Client: A lysine on one of the target's helices stands out, meeting both an acidic side chain and nonpolar ones on my 88-residue minibinder. The target is TrmB, a sugar-specific transcriptional regulator from Halobacteria.

The target sequence is: MDEETRAVLEEMPPSAKLVYKTLEYEGPLTQGELATESLLPSRTVRYALTTLTEEGVIEERLHIQDARKRLYSLSSEEHATADSDIAVDEPS

The starting binder is: SNPYLEKMEARTRERAKEDPTLRRFLKKAKKVRKYLERVLGEELGLSPEEVDDVVYEVFMAGLADVLVLGVDPDEAFDKIAEEQIEAQ

Co-folded model of the target and the binder:
């Protein structure tokens, strides 16, 4: 985690920090999967995802198998994009 | 009790088997929990459910600081516990 991202996370609620960390270890994930993996209530995860997305530290994409769902992953130049393209890309 | 606290504690205990930092965190968290139960429950008269909710928030905040920010477990609770008590 770079220093700019760390500085952003320092100012965030604990739940947002844990959601970010869960994506670091387990991502990409949907909101429902995040609630399960982070052990947080669904509404808490939803608020955390909004904040994290607004700060640009995570990315939101359409879910490959269900376009009504969003898939979340860490922002990174190459790695998150490449992993999304390979593992969770939307080839519909 | 708060089921999210129970789940988070259980997973943290499992991970602490291989992570000395999390073992130190859990030792400190146990002491902080006892402190919060005394201040919030006995002195301020909060219900057991209200106390468990605060304990959950404090545990989660300390865990996030340790895991995400690399805060020393012995320092993880200093500001967090005081802020939660003042918010009551």

Consultant: That is target Lys17. Your third helix covers it and its neighbours, while your first helix meets the target loop of Leu39, Leu40 and Pro41. All structures and outcomes here are computed, not measured.

Client: Binder Leu69 rests against target Arg6, Glu10 and Lys17, and its backbone hydrogen-bonds to Arg6. Which direction does predicted binding move with leucine 69 to aspartate?

Consultant: Sharply downward, and no reliable pose emerges. Those target residues are charged, but leucine probably packs on their hydrocarbon stems, which a short carboxylate covers poorly.

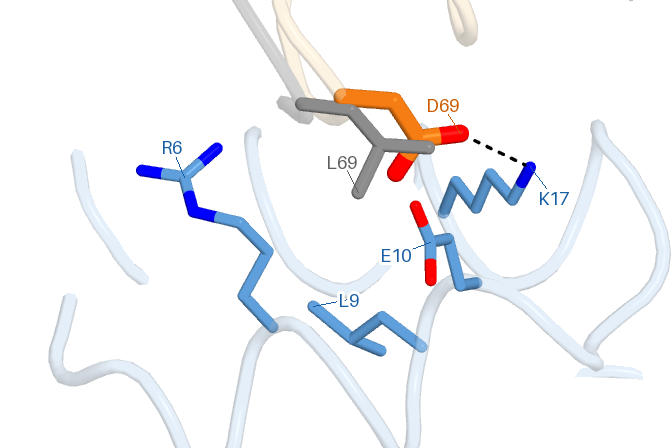
Leucine 69 to aspartate is shown with the old side chain gray, the new one orange, and target Arg6, Leu9, Glu10 and Lys17 blue. The close-ups each come from a single predicted structure, whose polar contacts are dashed; only those that persist from model to model count as bonds in the text.

Client: At the same spot, is leucine 69 to phenylalanine expected to increase affinity?

Consultant: No; a large decrease is expected, and the binder's placement becomes uncertain. Being nonpolar is apparently insufficient, as a broad, rigid ring may not fit where branched leucine does.

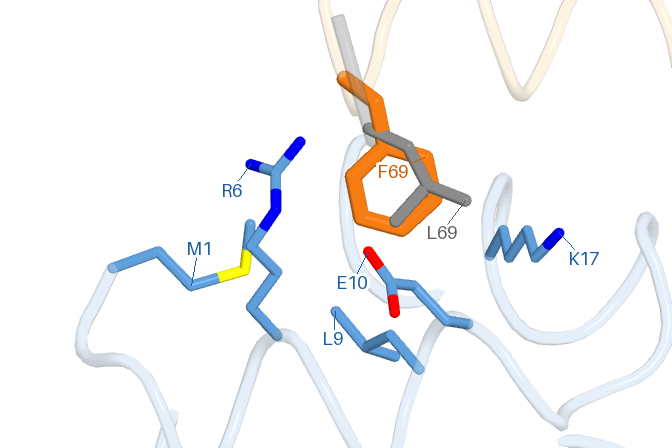
Leucine 69 to phenylalanine appears with target Met1, Arg6, Leu9, Glu10 and Lys17.

Client: Binder Ala64, on the third helix, nestles against target Pro14, Lys17 and Leu18. Would modelled binding be better or worse after alanine 64 to tyrosine?

Consultant: Much worse, with no dependable pose. Alanine's methyl group likely lets the helices approach closely, leaving no room for a ring.

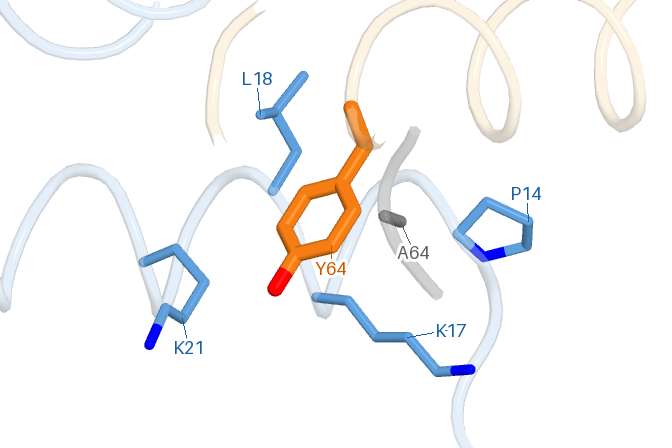
Alanine 64 to tyrosine appears with target Pro14, Lys17, Leu18 and Lys21.

Client: Next door, binder Asp65 forms a salt bridge with target Lys17. Is the aspartate 65 to asparagine variant a predicted improvement or a regression?

Consultant: An improvement, and it becomes the running best. Asn65 has no lasting target contact, and binder Tyr4 loses touch with target Leu39, so the contacts don't explain the gain. Perhaps the salt bridge fails to repay the cost of stripping water from a carboxylate.

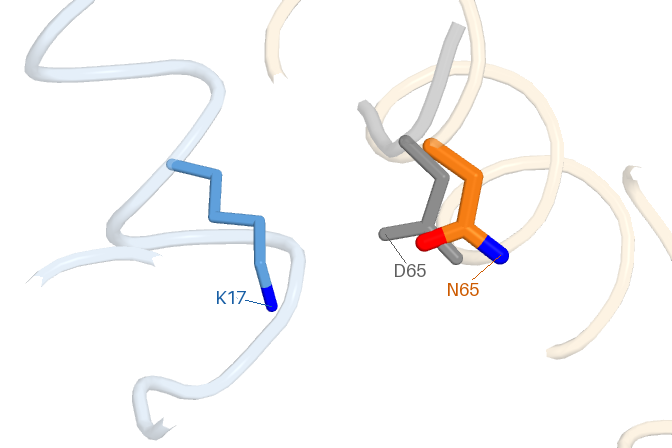
Aspartate 65 to asparagine appears with target Lys17.

Client: Binder Tyr56, on the third helix, only grazes target Leu39, Leu40 and Pro41. If the binder carried tyrosine 56 to lysine, would predicted binding get stronger?

Consultant: No, it would weaken greatly, leaving no trustworthy pose. Such light contact hardly accounts for that, though the ring may shelter the nonpolar loop or support the binder's own fold.

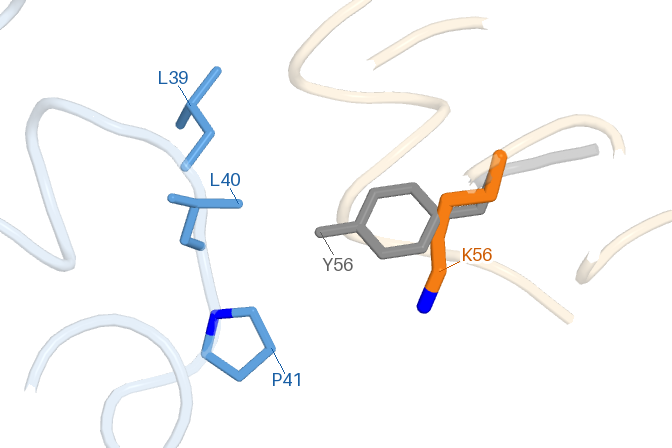
Tyrosine 56 to lysine appears with target Leu39, Leu40 and Pro41.

Client: On the first helix, binder Tyr4 lies against target Leu40 and Pro41. Is the tyrosine 4 to arginine variant modelled as a stronger binder than the running best, or a weaker one?

Consultant: A far weaker one, with no settled placement. Leucine and proline offer a nonpolar surface that probably suits an aromatic ring better than a flexible, charged chain.

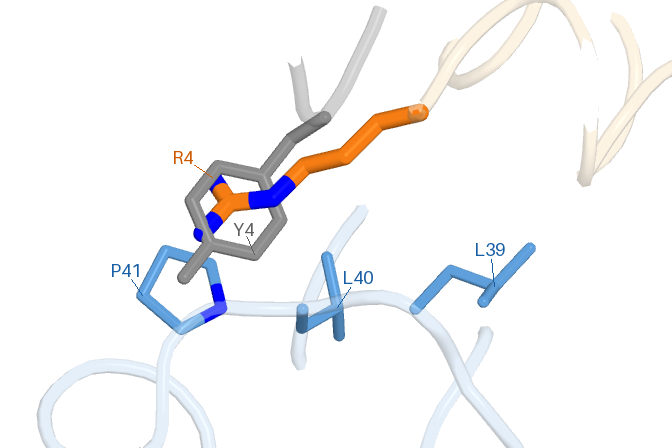
Tyrosine 4 to arginine appears with target Leu39, Leu40 and Pro41.

Client: Binder Ala10, also on the first helix, has no consistent target contact. Which way does computed binding move with alanine 10 to glutamate?

Consultant: Downward. Glutamate makes no regular contact either, so the interface offers no explanation.

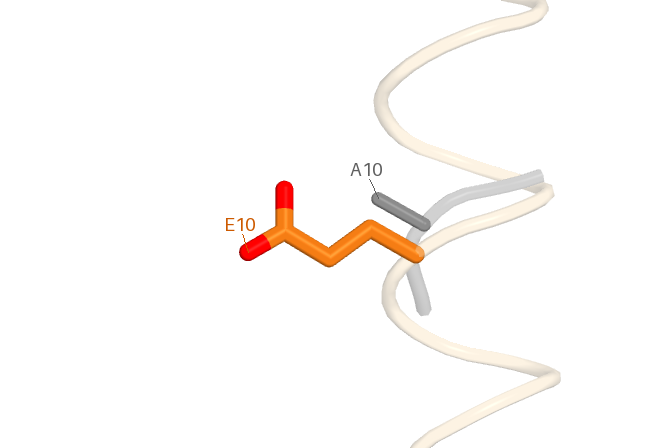
Alanine 10 to glutamate is shown with no target residue near enough to draw.

Client: Binder Leu69 still sits against target Arg6, Glu10 and Lys17. Is leucine 69 to arginine expected to raise affinity?

Consultant: No; a steep drop is expected, with no convincing pose. Arginine could in principle pair with target Glu10, but it brings positive charge near Arg6 and Lys17 and probably loses leucine's compact fit.

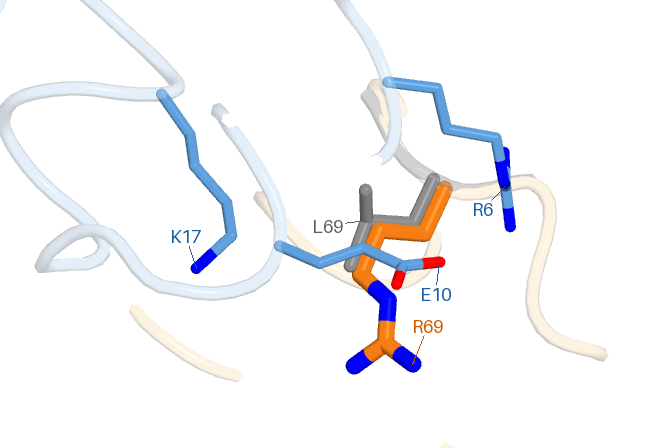
Leucine 69 to arginine is laid onto the earlier design's pose, with target Arg6, Glu10 and Lys17.

Client: Binder Arg11, on the first helix, hydrogen-bonds to the backbone of target Glu37 and leans on Leu39. Would the binder be predicted to bind better or worse after arginine 11 to lysine?

Consultant: Much worse. Lysine keeps both interactions, and binder Met60 even gains contact with target Leu40, so the cause isn't evident. Arginine's flat guanidinium group may offer better hydrogen-bond geometry and packing than lysine's amine.

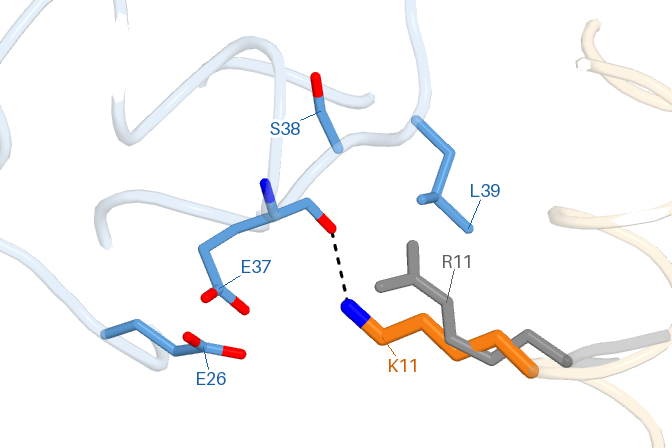
Arginine 11 to lysine appears with target Glu26, Glu37, Ser38 and Leu39.

Client: Binder Met60, on the third helix, touches target Pro14, Ser15 and Leu18 in the running best. In predicted binding, is methionine 60 to leucine an improvement or a regression?

Consultant: A large improvement, and it joins Asn65 in the running best. Leu60 trades those contacts for target Leu40, while target Leu39 gains binder Met8 and loses binder Lys7. The branched, less flexible side chain may seat the binder better against the nonpolar loop.

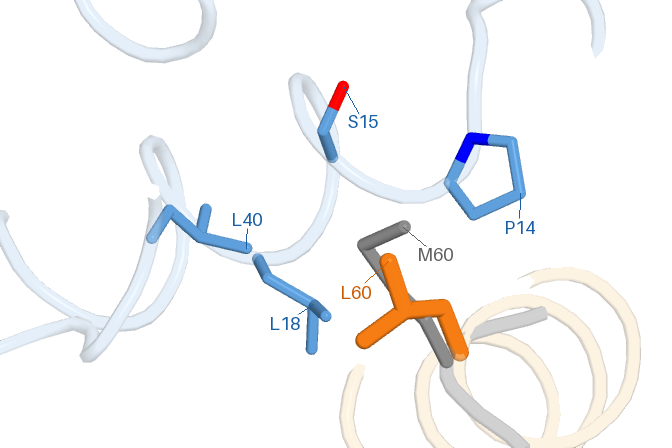
Methionine 60 to leucine appears with target Pro14, Ser15, Leu18 and Leu40.

Client: Binder Arg11 now hydrogen-bonds to the backbones of target Glu37 and Ser38, still touching Leu39. With arginine 11 to glutamate, would modelled binding get stronger?

Consultant: No, it would weaken severely, and the pose becomes unreliable. Glutamate cannot donate hydrogen bonds to backbone carbonyls. Given the lysine result, the position seems to need arginine's particular shape and donors.

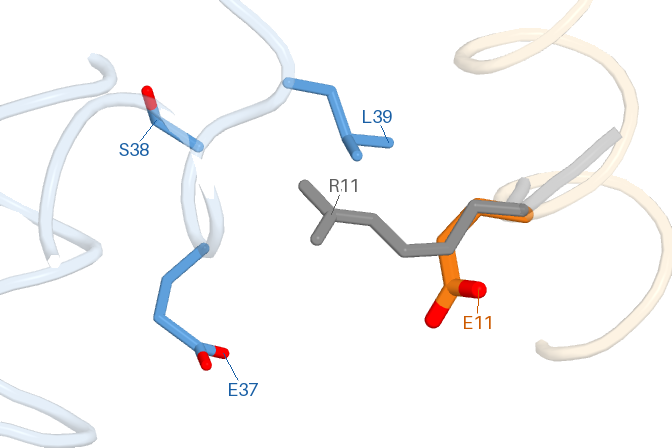
Arginine 11 to glutamate appears with target Glu37, Ser38 and Leu39.

Client: Binder Ala10 still lacks a steady partner on the target. With Leu60 present, does alanine 10 to glutamate give a stronger predicted binder or a weaker one?

Consultant: A much weaker one. Glu10 again forms no lasting contact, so any cause is presumably indirect, perhaps altered helix stability or repulsion from a target that is acidic overall.

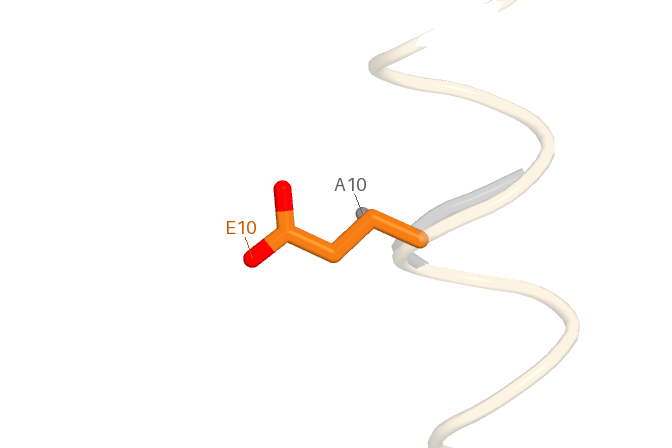
Alanine 10 to glutamate is shown without target residues, none being close enough.

Client: Binder Tyr4 still covers target Leu40 and Pro41. Which direction does predicted binding take with tyrosine 4 to alanine?

Consultant: Steeply downward, with no well-defined pose. A methyl group probably cannot reach across that surface. Together with the arginine variant, this suggests the ring itself matters.

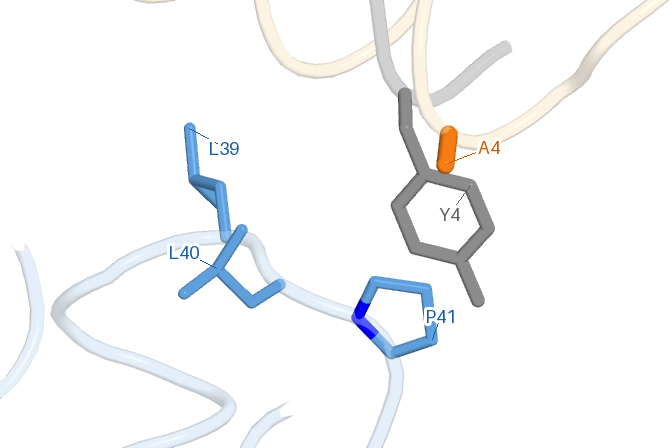
Tyrosine 4 to alanine appears with target Leu39, Leu40 and Pro41.

Client: Back at binder Leu69, against target Arg6, Glu10 and Lys17, is leucine 69 to asparagine expected to increase affinity?

Consultant: No; a large decrease is expected, and the binder cannot be placed with confidence. Asparagine is neutral and roughly leucine's size, so the position apparently needs nonpolar character as well as fit.

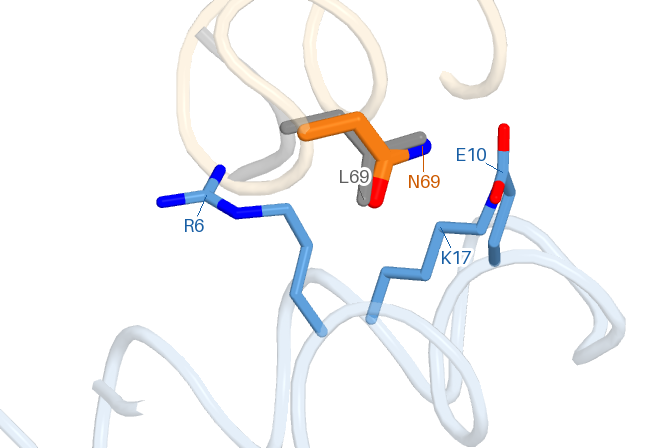
Leucine 69 to asparagine appears with target Arg6, Glu10 and Lys17.

Client: Binder Ala64 remains tucked against target Pro14, Lys17 and Leu18. Would computed binding be better or worse after alanine 64 to glutamate?

Consultant: Far worse, without a credible pose. Any attraction to target Lys17 seems outweighed by crowding, as with tyrosine, and perhaps by the cost of burying a charge.

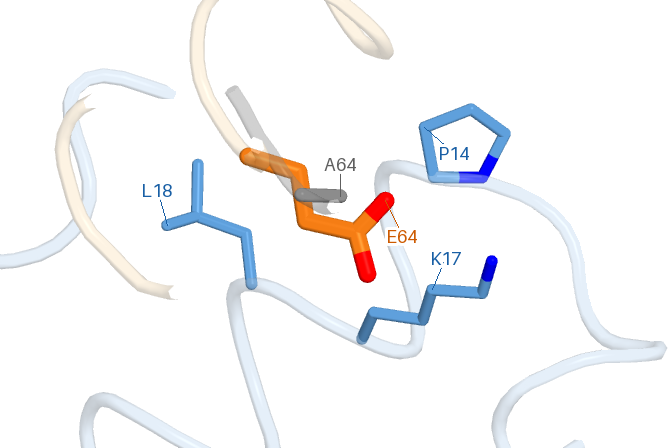
Alanine 64 to glutamate appears with target Pro14, Lys17 and Leu18.

Client: Binder Leu67, on the third helix, hydrogen-bonds through its backbone to target Lys21. Is leucine 67 to aspartate a predicted improvement or a regression over the running best?

Consultant: A large regression. Asp67 loses that bond and merely brushes Lys21, although binder Val68 gains contact with target Leu18. Leucine's side chain may help hold the backbone where the bond can form.

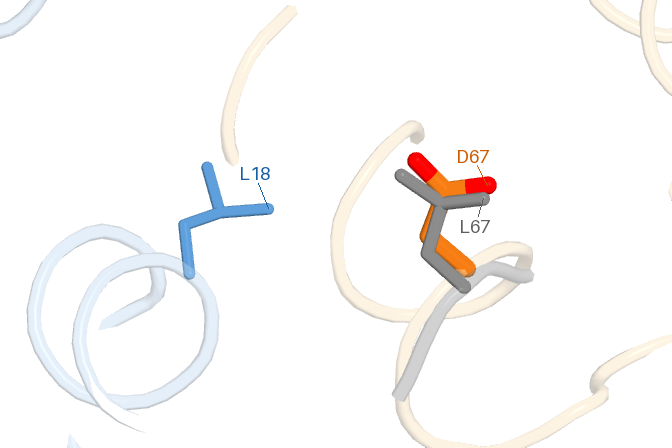
Leucine 67 to aspartate appears with target Leu18.

Client: If the binder instead carried leucine 67 to tyrosine, at that same backbone link to target Lys21, would predicted binding get stronger?

Consultant: No, it would weaken greatly. Tyr67 rests against Lys21 and binder Val68 again picks up target Leu18, but the hydrogen bond is gone. Both replacements lose it, which suggests that added packing is a poor substitute.

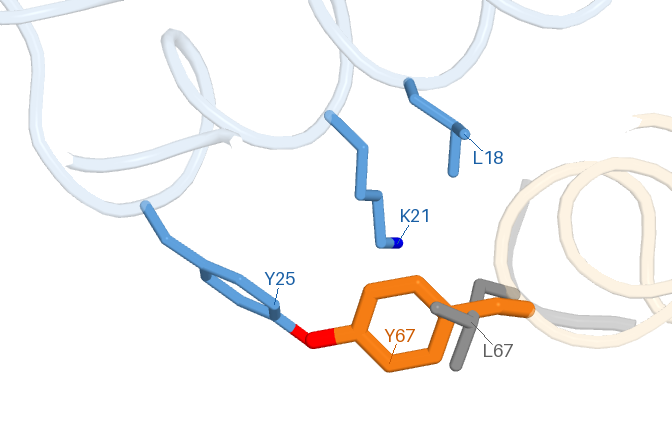
Leucine 67 to tyrosine appears with target Leu18, Lys21 and Tyr25.

Client: Which design comes out best overall?

Consultant: The one carrying aspartate 65 to asparagine and methionine 60 to leucine. It is predicted to bind far better than the start, with a confidently modelled interface.

Its sequence is: SNPYLEKMEARTRERAKEDPTLRRFLKKAKKVRKYLERVLGEELGLSPEEVDDVVYEVFLAGLANVLVLGVDPDEAFDKIAEEQIEAQ

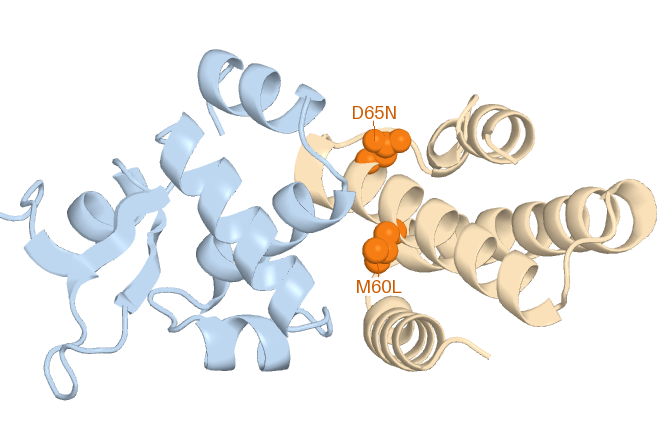
The final complex shows the target pale blue and the binder pale orange, with the changed side chains, Asn65 and Leu60, as orange spheres.

Client: So what does this target want from a binder?

Consultant: The predictions favor close nonpolar packing and well-placed hydrogen bonds in two areas. At the target loop, they favor an aromatic binder Tyr4 over Leu40 and Pro41, a branched binder Leu60 against Leu40, and binder Arg11 bonding to the backbone of Glu37 and Ser38. Binder Met8 joins Arg11 on target Leu39.

Along the target helices, they favor a tiny binder Ala64 against Pro14, Lys17 and Leu18, and an aliphatic binder Leu69 against Arg6, Glu10 and Lys17. Binder Leu67 should keep its backbone bond to target Lys21, and neutral asparagine is preferred to aspartate at binder position 65. Binder Ala61 and Val68 add packing, though like Met8 they go untested.

On the binder, the predictions argue against bulk at 64, polar or aromatic residues at 69, aspartate or tyrosine at 67, and losing the ring at 4 or the arginine at 11, even to lysine. They also favor keeping Tyr56 and Ala10, despite how little either touches the target.